Engineer: A tyrosine sits in a loop of this target, in a site that also offers acidic and hydrophobic side chains. The protein belongs to the SF0329 family and comes from Clostridioides.

Its sequence is: MVNKNGFFNEFDFYEAVNICLNISIEDAIKSYNILVKSLVMLDKRLGKRRLKNIYEDIEKENNLVKKFYNIRVESENMILKKNA

The binder is an antibody Fv, numbered sequentially along each chain, and it starts as: VH: EVQLQESGPSLVKPSQTLSLTCSVTGDSISNYYWSWIRKFPGNKLEYMGYIYSEESTKYHPSLKSRISITRDTSKNQYYLQLNSVTTEDTATYYCARGLGPYWGQGTSVTVSS VL: DIVLTQSPATLSVTPGDSVSLSCRASQSVRSFLHWYQQKSHESPRLLIKYAKILSSGIPSRFSGSGSGTDFTLSINSVETEDFGMYFCQQEYTPLATFGGGTKLEIK

Analyst: All the structures and binding effects we discuss are computed predictions, not measurements. The starting Fv has no reliably predicted position on the target.

Engineer: The first round pairs VH Y52S in CDR-H2 with VL S31Y in CDR-L1. Neither original residue has contacts we can trust. What happens?

Analyst: The pair underperforms in silico, so the starting design remains the baseline. One loop loses an aromatic ring and another gains one, but the Fv still has no dependable placement. Contacts cannot explain the result, and neither change can be blamed alone.

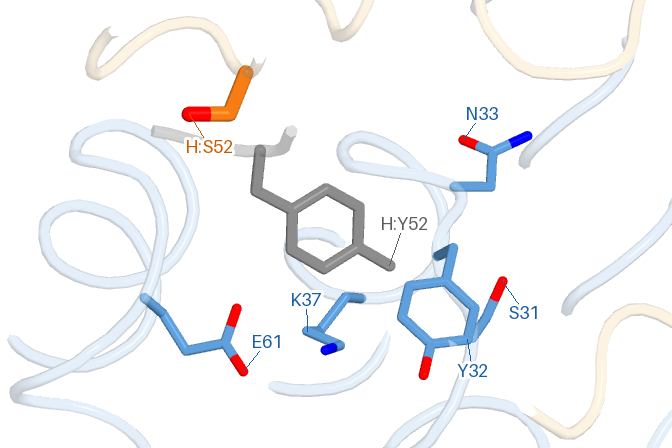
VH Y52S is shown near target Ser31, Tyr32, Asn33, Lys37 and Glu61, with the old side chain gray, the new one orange and target residues blue. The close-ups each come from a single predicted structure, whose polar contacts are dashed; a bond that most other predictions lack is treated as absent in the text.

Engineer: What about VH P101N in CDR-H3? The proline's contacts are just as uncertain.

Analyst: This design is predicted to bind more tightly and becomes the baseline. The Fv now has a credible position, although VH Asn101 makes no lasting contact with the target. Proline restricts the backbone, so replacing it may let the loop take a more suitable shape.

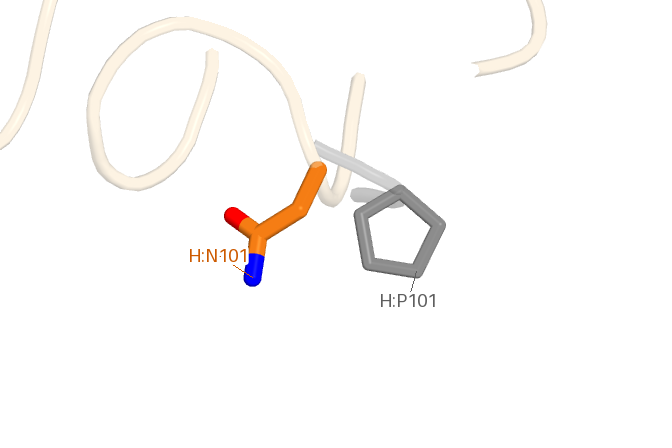
VH P101N is shown with no target residue close enough to be drawn.

Engineer: VL Glu91 in CDR-L3 rests against target Tyr32, the loop tyrosine. How does E91D fare?

Analyst: The modelled interaction gets weaker, and the glutamate stays. With aspartate, the Fv's placement becomes uncertain again. The charge is the same but the side chain is one carbon shorter, which suggests that reach matters here.

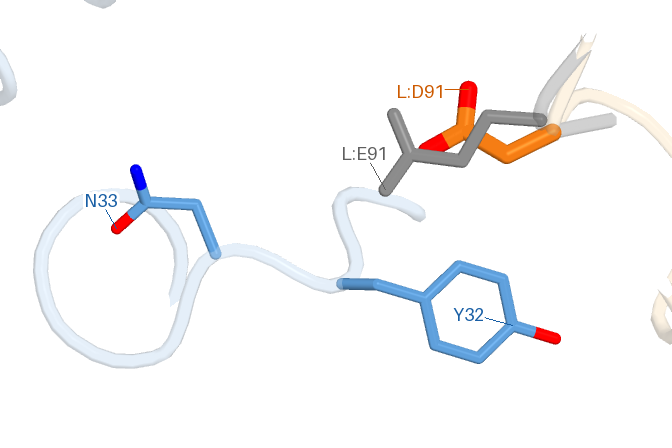
VL E91D is shown beside target Tyr32 and Asn33.

Engineer: VH Arg97 in CDR-H3 forms a salt bridge with target Asp12, on a helix. What does R97I do?

Analyst: It is predicted to destabilize the complex severely and is dropped. No convincing binding arrangement remains. Isoleucine has neither the charge nor the length to pair with that carboxylate, so the salt bridge is probably an anchor.

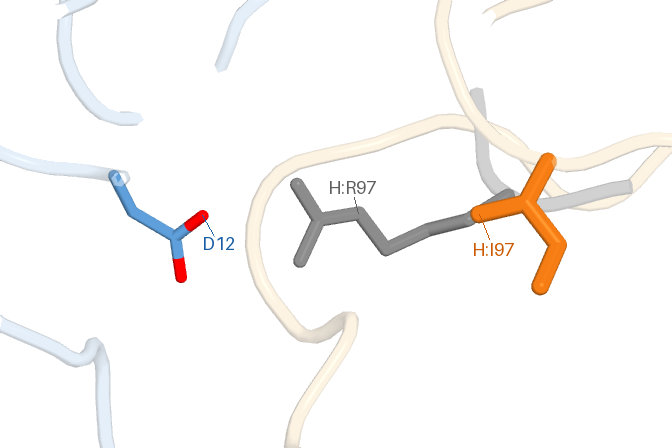
VH R97I is shown with target Asp12.

Engineer: In CDR-L2, VL Ile53 lies against target Ile19 and Asn22. What follows from I53N?

Analyst: That change is expected to reduce affinity, so the baseline keeps isoleucine. The variant cannot be placed with confidence. Asparagine is similar in size but polar, and it likely makes a poor cover for the hydrophobic side chain of target Ile19.

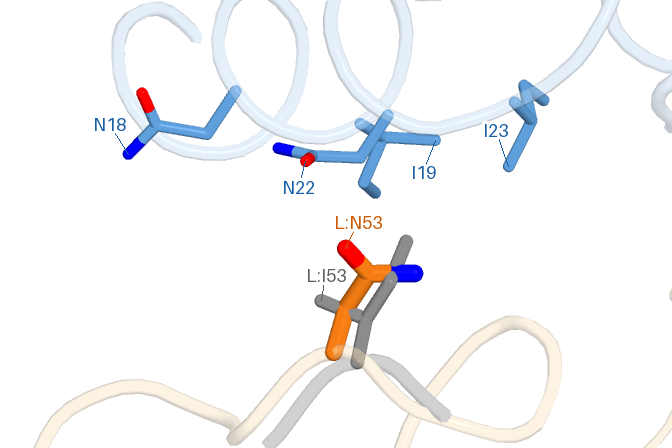
VL I53N is shown among target Asn18, Ile19, Asn22 and Ile23.

Engineer: VH Tyr32 in CDR-H1 touches target Phe8 and hydrogen-bonds to target Asp12. How does Y32H compare?

Analyst: It performs about equally in silico, and the baseline is unchanged. Histidine keeps the contact with target Phe8 but loses the hydrogen bond. Having a ring against the phenylalanine may matter more than that bond does.

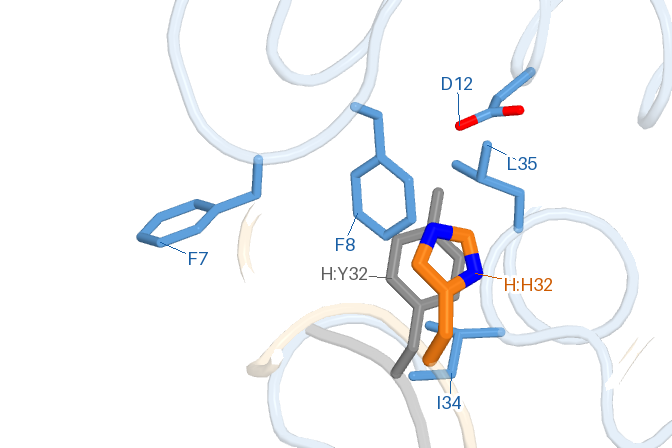
VH Y32H is shown with target Phe7, Phe8, Asp12, Ile34 and Leu35.

Engineer: This round combines VH S53F/G98L, in CDR-H2 and CDR-H3 respectively. Neither the serine nor the glycine touches the target consistently. What is the result?

Analyst: The modelled interaction gets stronger, and both changes join VH P101N in the baseline. VH Phe53 reaches target Glu61 and Asn62, while VH Leu98 finds no regular partner on the target. The ring may add buried surface, and the leucine may steady its loop, but their contributions cannot be separated.

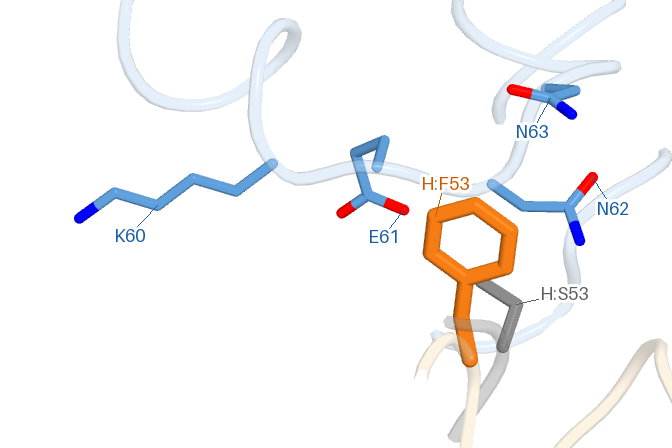
VH S53F is shown near target Lys60, Glu61, Asn62 and Asn63.

Engineer: In this baseline, VL Glu91 only grazes target Ser31, Tyr32 and Asn33. What happens with E91I?

Analyst: The design is predicted to bind far more weakly, so glutamate is retained. The Fv loses its defined position, which such light contacts do little to explain. Since aspartate also falls short, the position may need both length and a polar or charged tip, perhaps to support the antibody's own loops.

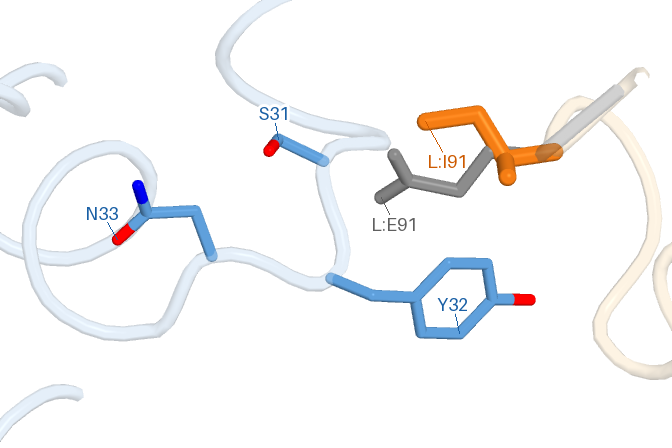
VL E91I is shown beside target Ser31, Tyr32 and Asn33.

Engineer: Further along CDR-L3, VL Pro94 leans on target Tyr32. What about P94K?

Analyst: It is expected to enhance affinity and is carried forward. VL Lys94 still lies against target Tyr32, and elsewhere VH Asn31 gains a contact with target Ile34. Lysine's long, positively tipped chain can suit an aromatic ring, and a freer backbone may also let the Fv settle differently.

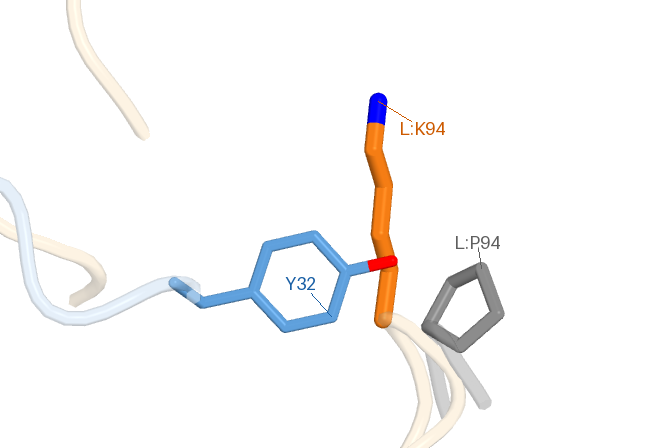
VL P94K is shown with target Tyr32.

Engineer: With that lysine against target Tyr32, how does VL K94N do?

Analyst: It underperforms in silico, and lysine stays. VL Asn94 keeps the packing and even adds a backbone hydrogen bond with target Tyr32, so the contacts alone do not account for the loss. Lysine's advantage over both proline and asparagine points to its length or charge, rather than simply the removal of proline.

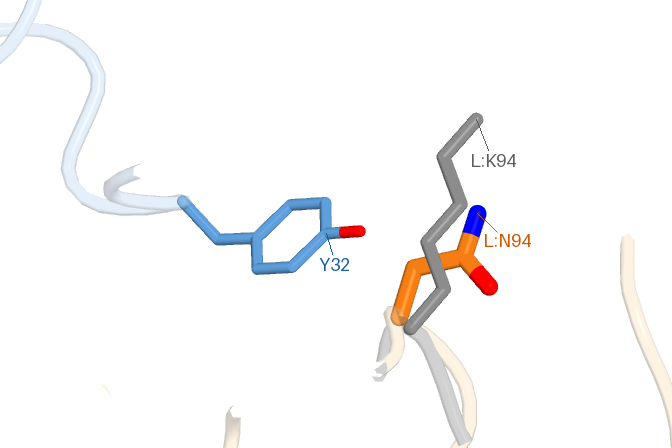
VL K94N is shown next to target Tyr32.

Engineer: VL Ser56 in CDR-L2 just brushes target Glu15. What does S56R bring?

Analyst: Predicted binding is essentially unchanged, so serine remains. The arginine only skims target Phe11 and Glu15, and the contact between VH Asn31 and target Ile34 disappears. No salt bridge forms, which may be why a positive charge near this acid brings no benefit.

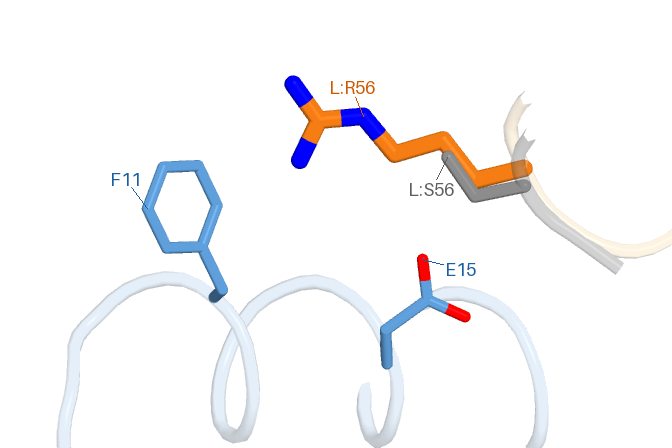
VL S56R is shown near target Phe11 and Glu15.

Engineer: VH Tyr33 in CDR-H1 also sits against target Tyr32. Y33F removes its hydroxyl. What is the effect?

Analyst: The modelled interaction holds about level, and the baseline keeps tyrosine. Phenylalanine meets the same target ring, so the hydroxyl appears to contribute little.

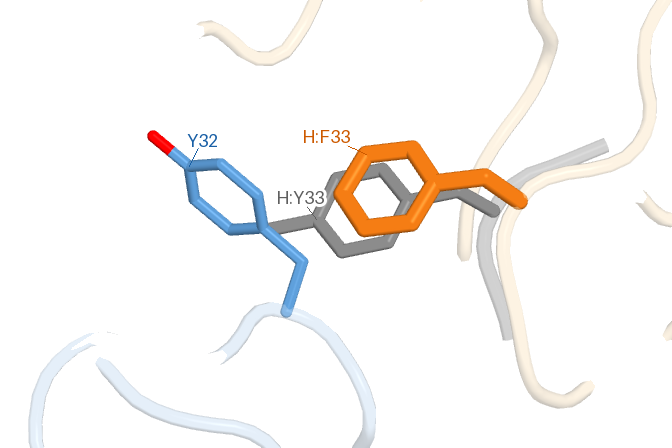
VH Y33F is shown beside target Tyr32.

Engineer: VL Tyr50 in CDR-L2 covers target Ile19 and Ile23. How does Y50T turn out?

Analyst: It is expected to reduce affinity sharply and is not kept. Threonine touches target Ile23 but no longer reaches Ile19. VL Ile53 picks up contact with target Ile19, while VH Asn31 loses target Ile34. A small side chain probably cannot cover this hydrophobic patch as the ring does, even with a neighbour's help.

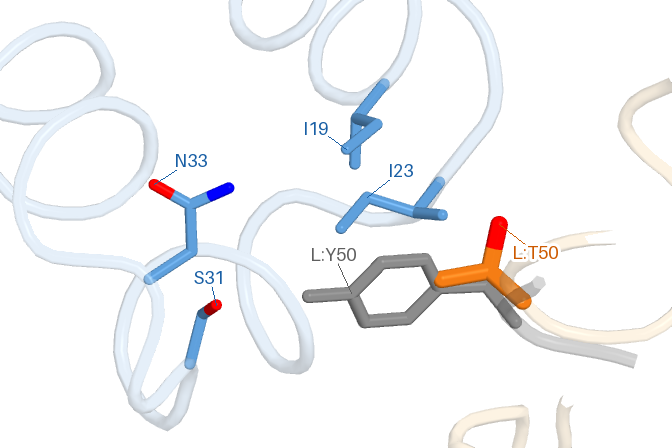
VL Y50T is shown with target Ile19, Ile23, Ser31 and Asn33.

Engineer: VH Tyr32 now contacts target Phe8 and Ile34 and still hydrogen-bonds to target Asp12. What does Y32W do?

Analyst: It is predicted to stabilize the complex and enters the baseline. Tryptophan spreads across target Phe8, Asp12, Asn33 and Leu35, giving up the hydrogen bond and the Ile34 contact. This fits the histidine result: the bond seems dispensable, and the larger ring likely gains by covering more surface.

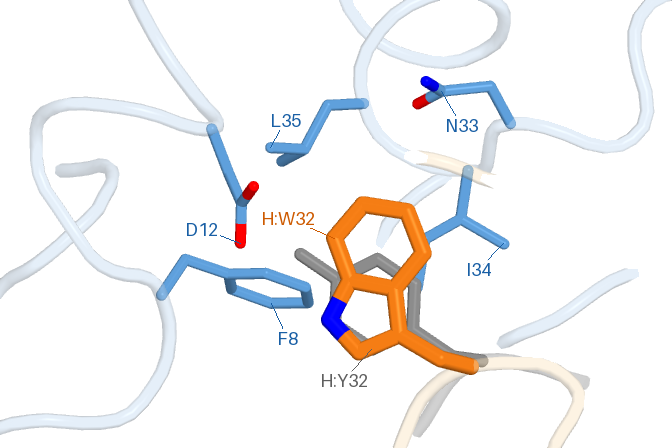
VH Y32W is shown among target Phe8, Asp12, Asn33, Ile34 and Leu35.

Engineer: On this baseline, VL Ser56 has no persistent contact with the target. How does S56R fare in that setting?

Analyst: Expected affinity again stays about the same, and serine is kept. The arginine now rests on target Phe11 but still forms no salt bridge. This position probably lies at the rim, where an added contact is worth little.

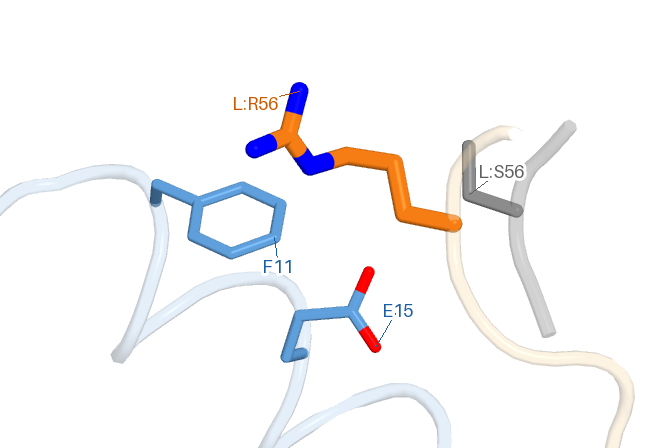
VL S56R is shown with target Phe11 and Glu15.

Engineer: Which design is best overall?

Analyst: The one carrying VH Y32W/S53F/G98L/P101N and VL P94K. It far outperforms the start in silico, although confidence in its predicted interface is only moderate.

Its sequence is: VH: EVQLQESGPSLVKPSQTLSLTCSVTGDSISNWYWSWIRKFPGNKLEYMGYIYFEESTKYHPSLKSRISITRDTSKNQYYLQLNSVTTEDTATYYCARLLGNYWGQGTSVTVSS VL: DIVLTQSPATLSVTPGDSVSLSCRASQSVRSFLHWYQQKSHESPRLLIKYAKILSSGIPSRFSGSGSGTDFTLSINSVETEDFGMYFCQQEYTKLATFGGGTKLEIK

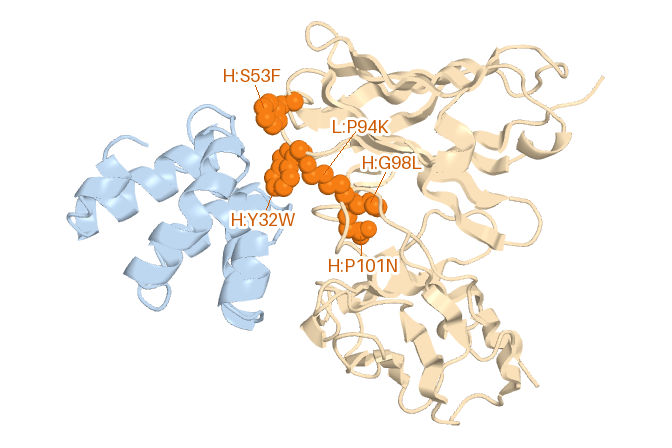
The whole final complex is shown with the target pale blue, the binder pale orange and the side chains that differ from the start as orange spheres.

Engineer: So what does this target want from a binder?

Analyst: The predictions favor positive side chains that pair directly with its helical acids. VH Arg97 bridges to target Asp12, VL framework Lys49 to target Glu15, and VL Arg30 to target Asp27, though only the first pairing is tested by a change.

They also favor broad cover for its hydrophobic patches: a large aromatic at VH position 32 over target Phe8 and Leu35, and VL Tyr50 over target Ile19 and Ile23, with nonpolar VL Ile53 alongside. Target Tyr32 is held by VH Leu99, a backbone hydrogen bond with VL Tyr92, and VL position 94, where lysine does best of the residues tried.

Some preferences seem indirect, namely glutamate at VL position 91 and asparagine over proline at VH position 101. VH Phe53 and Leu98 are supported only as a pair, and neither is a steady contact in the final model.

The predictions argue against removing the charge at VH Arg97, shrinking VL Tyr50, making VL Ile53 polar, or making VL Glu91 shorter or hydrophobic. An extra hydrogen bond or a charge at the rim is not enough by itself to improve predicted binding.